Q: The target is profilin, with this sequence: MSAWDPYLDNLIARSKDGAGNTHIDKACIIGMNDGGSLWITATHANAIQITQPEAKTIAQCFNSKKYDTFTMNGVRVGGLKYQFLREMDNTVFAKKKEHGAVTLQASKTAVIIAHCPEGKQQGTANKAVNDIVEYLVSVGV

The starting binder is a nanobody, numbered straight along its chain: QLQLVESGGGLVQAGGSMRLSCAASRNIDFLAVGWHRQAPGKQRELVAKIFLERPNYADSVKGRFTISRDNTKNTVYLQMNSLKVEDTAVYYCAAYDFFEGETYWGQGTQVTVSS

Here is the predicted structure of the unmutated complex.
Amino acid sequence: MSAWDPYLDNLIARSKDGAGNTHIDKACIIGMNDGGSLWITATHANAIQITQPEAKTIAQCFNSKKYDTFTMNGVRVGGLKYQFLREMDNTVFAKKKEHGAVTLQASKTAVIIAHCPEGKQQGTANKAVNDIVEYLVSVGV
Amino acid sequence: QLQLVESGGGLVQAGGSMRLSCAASRNIDFLAVGWHRQAPGKQRELVAKIFLERPNYADSVKGRFTISRDNTKNTVYLQMNSLKVEDTAVYYCAAYDFFEGETYWGQGTQVTVSS
């Protein structure tokens, strides 16, 4: 059981709106400076099943702040290829028809990856991700 | 409901050492925990904070104070070395519950450094 699992749980809870809809169904947290190691419990019910090669690529892109790999090869998360949309303020947005969207946002040492299912509101999901990232930055992560 | 109980304060001579303890009533492993102090007539100030394995210190105590935690005992420590008269204050333990948006405080423990 990882001390990071409560942060995954809270991220999902924060994505719940006033009507009771939850806009993130799965997420994970990977380290930027350790080759993309998974910080949450891999068997957590809401964990994205990210592969080590996927996590390594993501960590490398955010460390270098060079996102050409995403443009050329897509954003690969959980065995799916998402079409890269844009990067802004250490945040990458990508989308896949009928699967929804992923948001990847970096703190100082970690990347939070969140999946917003097709039909849910990506804006609400993105706010939840940003809230967690801002807190992590404030405590030196 | 989280309760924090400080102990270890008292009177010490300048140049001496003292260790403060903060016992939590439940598991706080995933919270940031810290020590604040308030000297007479002054505002409460952060002394040290620890999040997981990452400590942070006020400039006035760097190199002299060490914050640590023992998660098996739900306890946070502040080791204070090379104490100065200006370290005299009530020291408060705090746990910062980001998830509920709450900060929990202990009752405080007096530290008095005599010349």

A: Every structure and binding outcome here is a computed prediction, not a measurement.

Q: The first variant combines A32V and F99E. In the binder, CDR1's A32 grazes profilin's Y135, and CDR3's F99 rests against profilin's P6, Y7 and N10. Is predicted binding lower or higher afterwards?

A: Much lower, so the starting design remains the parent. No reliable bound arrangement emerges. A charged glutamate may be a poor substitute for a ring lying against proline and tyrosine, though this variant cannot separate the two mutations.

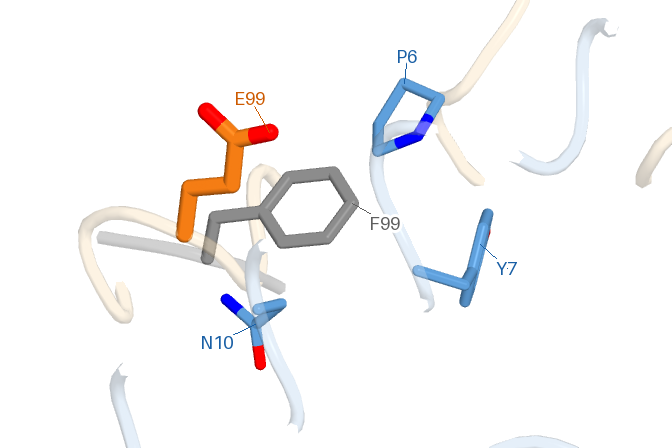
F99E near profilin's P6, Y7 and N10, with the old side chain gray, the new one orange and target residues blue. These views use one predicted model apiece and draw its polar contacts as dashes; the discussion ignores those that don't recur across predictions.

Q: The binder's F98, in CDR3, lies against profilin's R14, I132 and Y135, and its backbone hydrogen-bonds to R14. Is profilin expected to be bound less tightly after F98L?

A: Yes, far less tightly, and the parent stays. The binder has no convincing placement. Leucine is still hydrophobic, but probably lacks the breadth to span these helical residues.

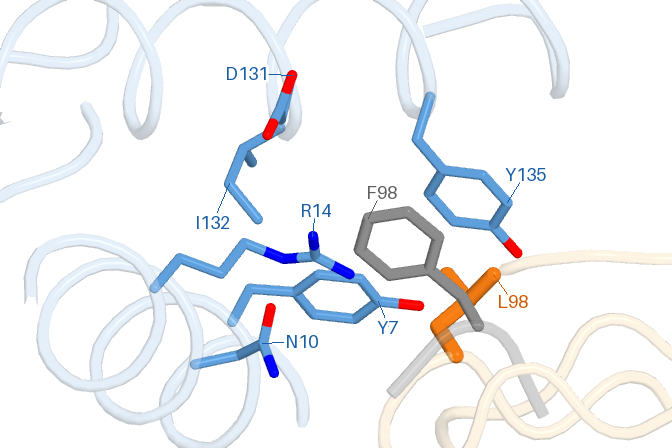
F98L laid onto the parent's pose, with target residues including R14, I132 and Y135.

Q: In CDR2, L52 touches profilin's W4. What is your verdict on L52I: a help, a hindrance, or neither?

A: A large predicted help, and this variant becomes the parent. I52 also touches W4, so the contacts alone don't explain the gain. Branching closer to the backbone may fit the tryptophan more snugly.

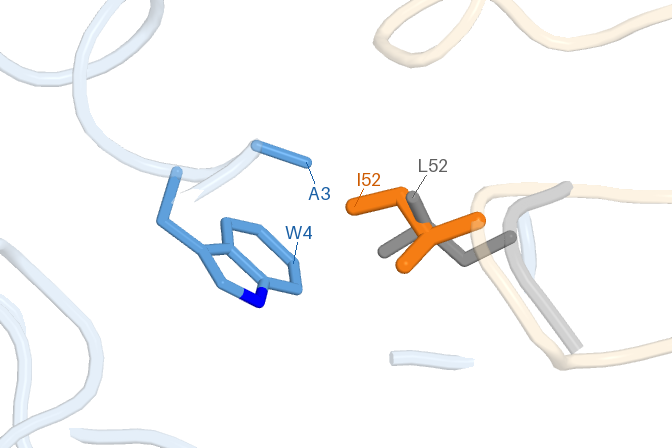
L52I beside profilin's A3 and W4.

Q: Next door, the binder's F51 sits among profilin's W4, Y7, Y135, L136, V139 and V141. How does F51S alter recognition of the target?

A: Modelled recognition worsens sharply, so F51 stays. No dependable complex is predicted. Small, polar serine would probably leave this cluster of aromatic and aliphatic side chains unfilled.

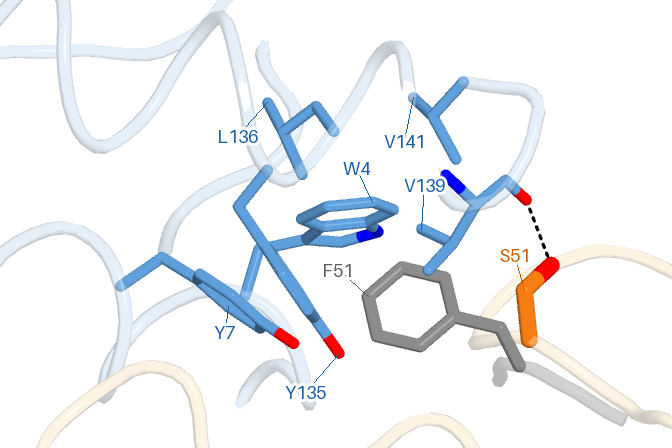
F51S amid profilin's W4, Y7, Y135, L136, V139 and V141.

Q: F99V replaces the binder's ring against profilin's P6, Y7 and N10. Is this variant a poorer binder than the parent?

A: Yes, it is predicted to be far poorer and is dropped. Its position on profilin is uncertain. Valine adds no charge, which suggests that losing the large, flat ring is damaging in itself.

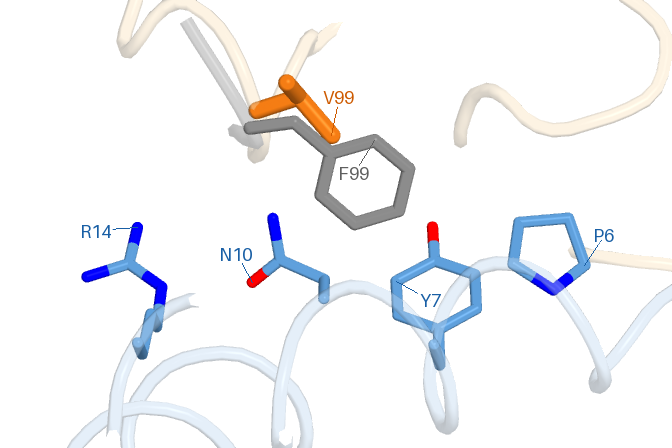
F99V with profilin's P6, Y7, N10 and R14.

Q: Back at the binder's F98, which meets profilin's R14, I132 and Y135, is computed binding lower or higher after F98I?

A: Much lower, and the parent keeps F98. As with leucine, no trustworthy pose results. Neither aliphatic shape substitutes, so the site seems to need the ring's size or flatness.

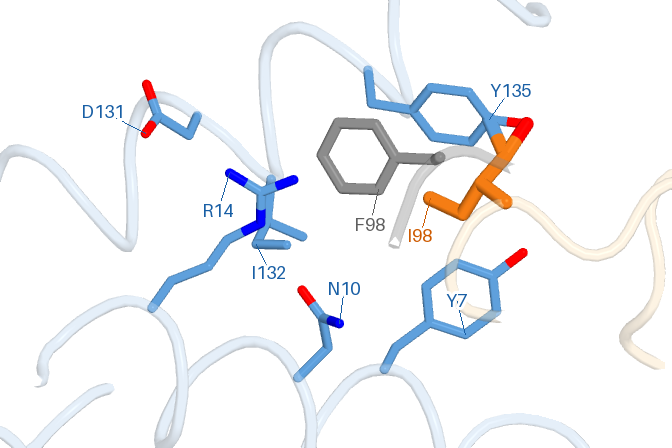
F98I with target residues including R14, I132 and Y135.

Q: F99R puts arginine where the binder touches profilin's P6, Y7 and N10. Will the target be held less tightly?

A: Yes, far less tightly in the prediction, so the parent is unchanged. The new contacts cannot be assigned reliably. Arginine has length, but its flexible chain and charged tip probably cannot reproduce phenylalanine's packing.

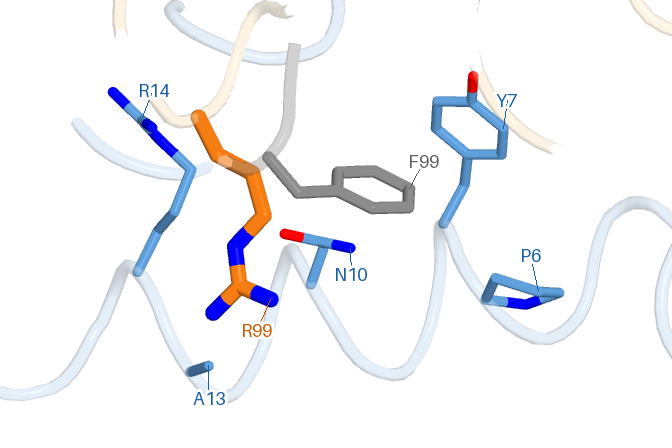
F99R near profilin's P6, Y7, N10, A13 and R14.

Q: CDR1's F30 leans on profilin's P6 and makes a backbone hydrogen bond to its Y7, while the binder's F99 covers both of those and N10. Do F30L and F99M together help, hinder, or neither?

A: They are predicted to hinder greatly, and neither is kept. The variant finds no clear binding position. Two rings go at once, so the blame cannot be divided, although the other mutations at 99 make F99M a plausible cause.

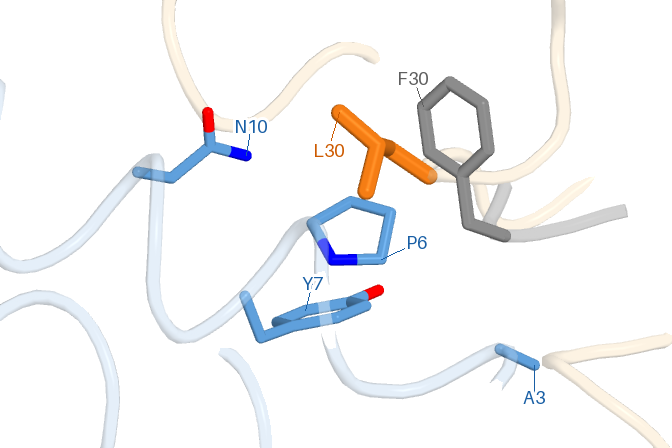
F30L beside profilin's A3, P6, Y7 and N10.

Q: Another variant pairs F30H with F51M. The binder's F30 contacts profilin's P6 and Y7, and its F51 occupies the hydrophobic cluster around profilin's W4 and V139. How does recognition change?

A: Predicted recognition improves, making this the new parent. H30 preserves the P6 contact and the backbone bond to Y7. M51 keeps W4, Y7, V139 and V141 but loses Y135 and L136. Elsewhere, the binder's A32 and K49 now touch profilin's V139, K49 hydrogen-bonds to the backbone of profilin's S138, and the binder's F98 loses its bond to R14. Flexible methionine may let the binder settle differently, but neither mutation can be credited alone.

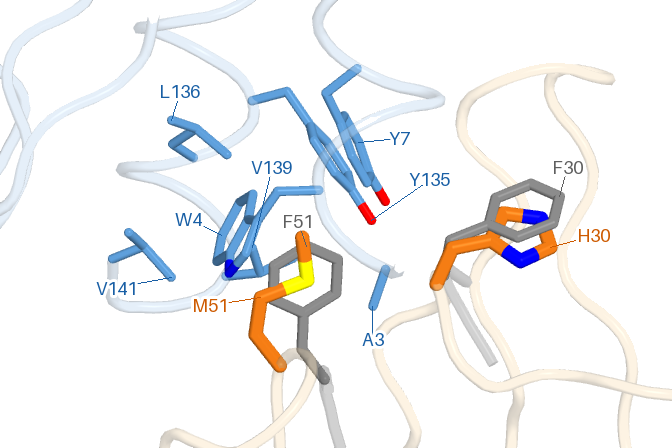
F51M and F30H with target residues including W4, Y7, V139 and V141.

Q: The binder's I52 now lies against profilin's A3 and W4. Is the I52H variant a poorer binder than the parent?

A: Yes, far poorer by prediction, so I52 stays. Histidine reaches the same residues, while the binder's K49 loses contact with profilin's V139. A polar ring probably suits this nonpolar spot less well than compact isoleucine.

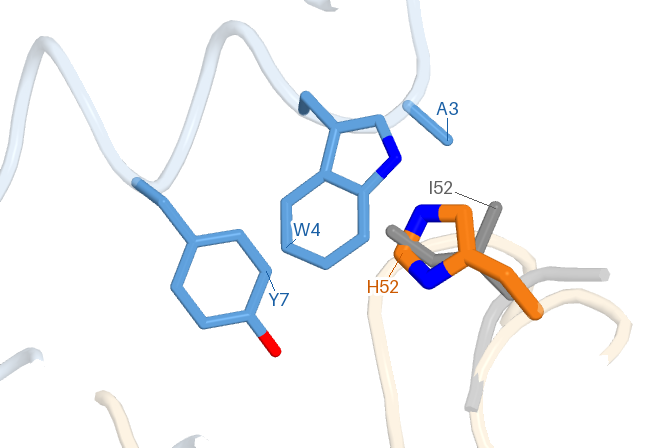
I52H next to profilin's A3, W4 and Y7.

Q: CDR1's L31 only brushes profilin's Y7, and CDR2's R54 rests on profilin's W39 and V141. Is binding lower or higher with L31K plus R54L?

A: Computed binding is much lower, and both are discarded. K31 still brushes Y7, and L54 still meets W39 and V141, so the contacts don't explain the drop. Either mutation, or both, could be responsible.

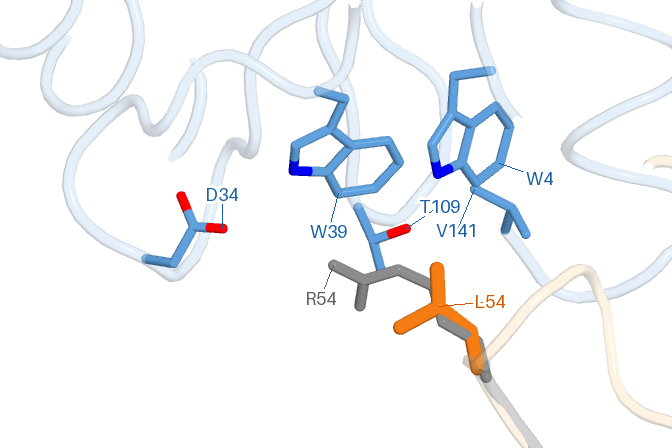
R54L with target residues including W39 and V141.

Q: R54S and F98V together alter the binder residues that meet profilin's W39 and V141, and its Y7, R14, I132 and Y135, respectively. Will profilin be bound less tightly?

A: Yes, binding is expected to be far weaker, and the parent stands. No credible complex emerges. F98V could be enough, given the other aliphatic replacements there, but serine may also give up packing at 54.

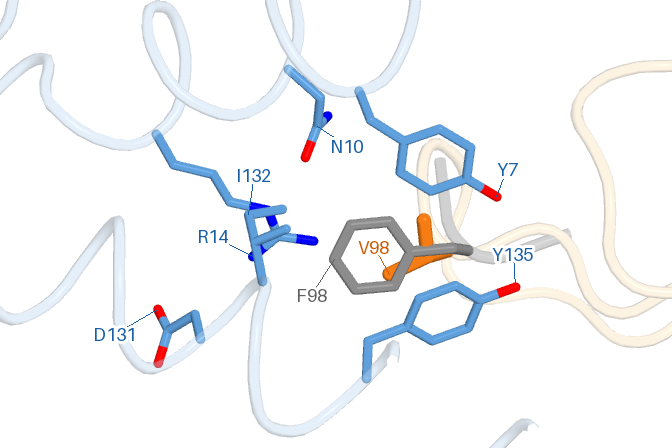
F98V with target residues including Y7, R14, I132 and Y135.

Q: In this parent, A32 touches profilin's V139. Is A32V alone a help, a hindrance, or neither?

A: Neither, really: predicted binding is about the same, and A32 is retained. Valine still touches V139. The binder's Y96 gains contact with profilin's Y135, while its K49 loses S138 and V139 and its F98 loses Y7. These shifts may cancel out. That tolerance points to F99E as the problem in the first variant, although the parent differs.

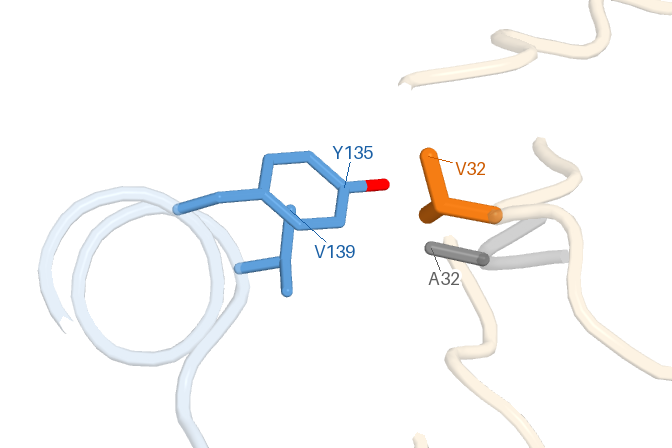
A32V near profilin's Y135 and V139.

Q: How does R54F, at the binder position resting on profilin's W39 and V141, alter recognition?

A: Modelled recognition improves, and F54 is carried forward. It keeps both contacts and adds profilin's W4, though the binder's F98 loses touch with Y7. A broad aromatic ring plausibly suits the two tryptophans, reaching a partner that neither arginine nor leucine does.

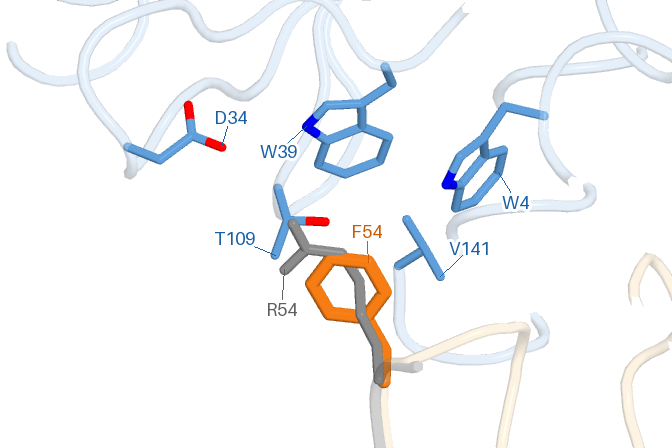
R54F among profilin's W4, D34, W39, T109 and V141.

Q: CDR3's T103 makes no lasting contact with profilin. Is the T103S variant a poorer binder than the parent?

A: No, it is predicted to be a better one, and it is kept. S103 has no consistent target contact either, and the binder's A32 loses its contact with profilin's V139. The contacts don't explain the gain; an indirect effect on the loop's shape is possible.

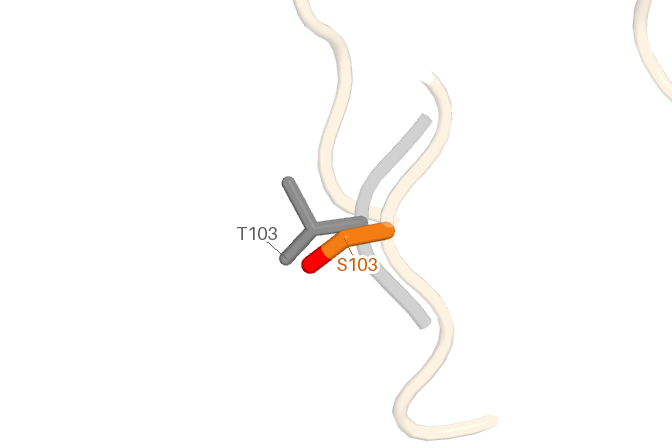
T103S, with no target residue close enough to be drawn.

Q: Which design comes out best overall?

A: The one carrying F30H, F51M, L52I, R54F and T103S. It has a confidently modelled interface and is predicted to bind far better than the start: QLQLVESGGGLVQAGGSMRLSCAASRNIDHLAVGWHRQAPGKQRELVAKIMIEFPNYADSVKGRFTISRDNTKNTVYLQMNSLKVEDTAVYYCAAYDFFEGESYWGQGTQVTVSS

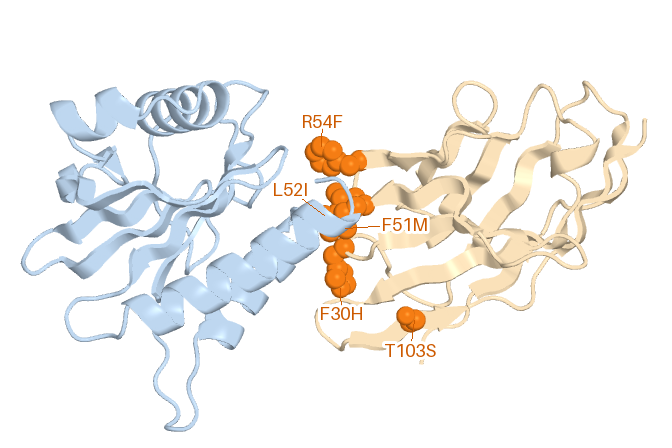
The whole final complex, with profilin pale blue, the binder pale orange and side chains that differ from the start as orange spheres.

Q: What does this target want from a binder?

A: The predictions favor hydrophobic packing against profilin's two terminal helices and nearby loops. In CDR3, they favor phenylalanine at 98, against profilin's R14, I132 and Y135, and at 99, against its P6, Y7 and N10.

In CDR2, they favor a sizeable nonpolar residue such as methionine at 51 for profilin's W4, Y7, Y135, V139 and V141; isoleucine at 52 for A3 and W4; and phenylalanine at 54 for W4, W39, T109 and V141. The binder's H30, tested only alongside M51, covers P6 and keeps the backbone bond to Y7. Its Y96 adds packing on Y135, and its N56 hydrogen-bonds to the backbone of V139.

The predictions argue against smaller aliphatic residues at 98 or 99, charge at 99, serine at 51, histidine at 52, and the pairing of L31K with R54L. Shape appears to matter as much as hydrophobicity, since even leucine and isoleucine are far from interchangeable at 52.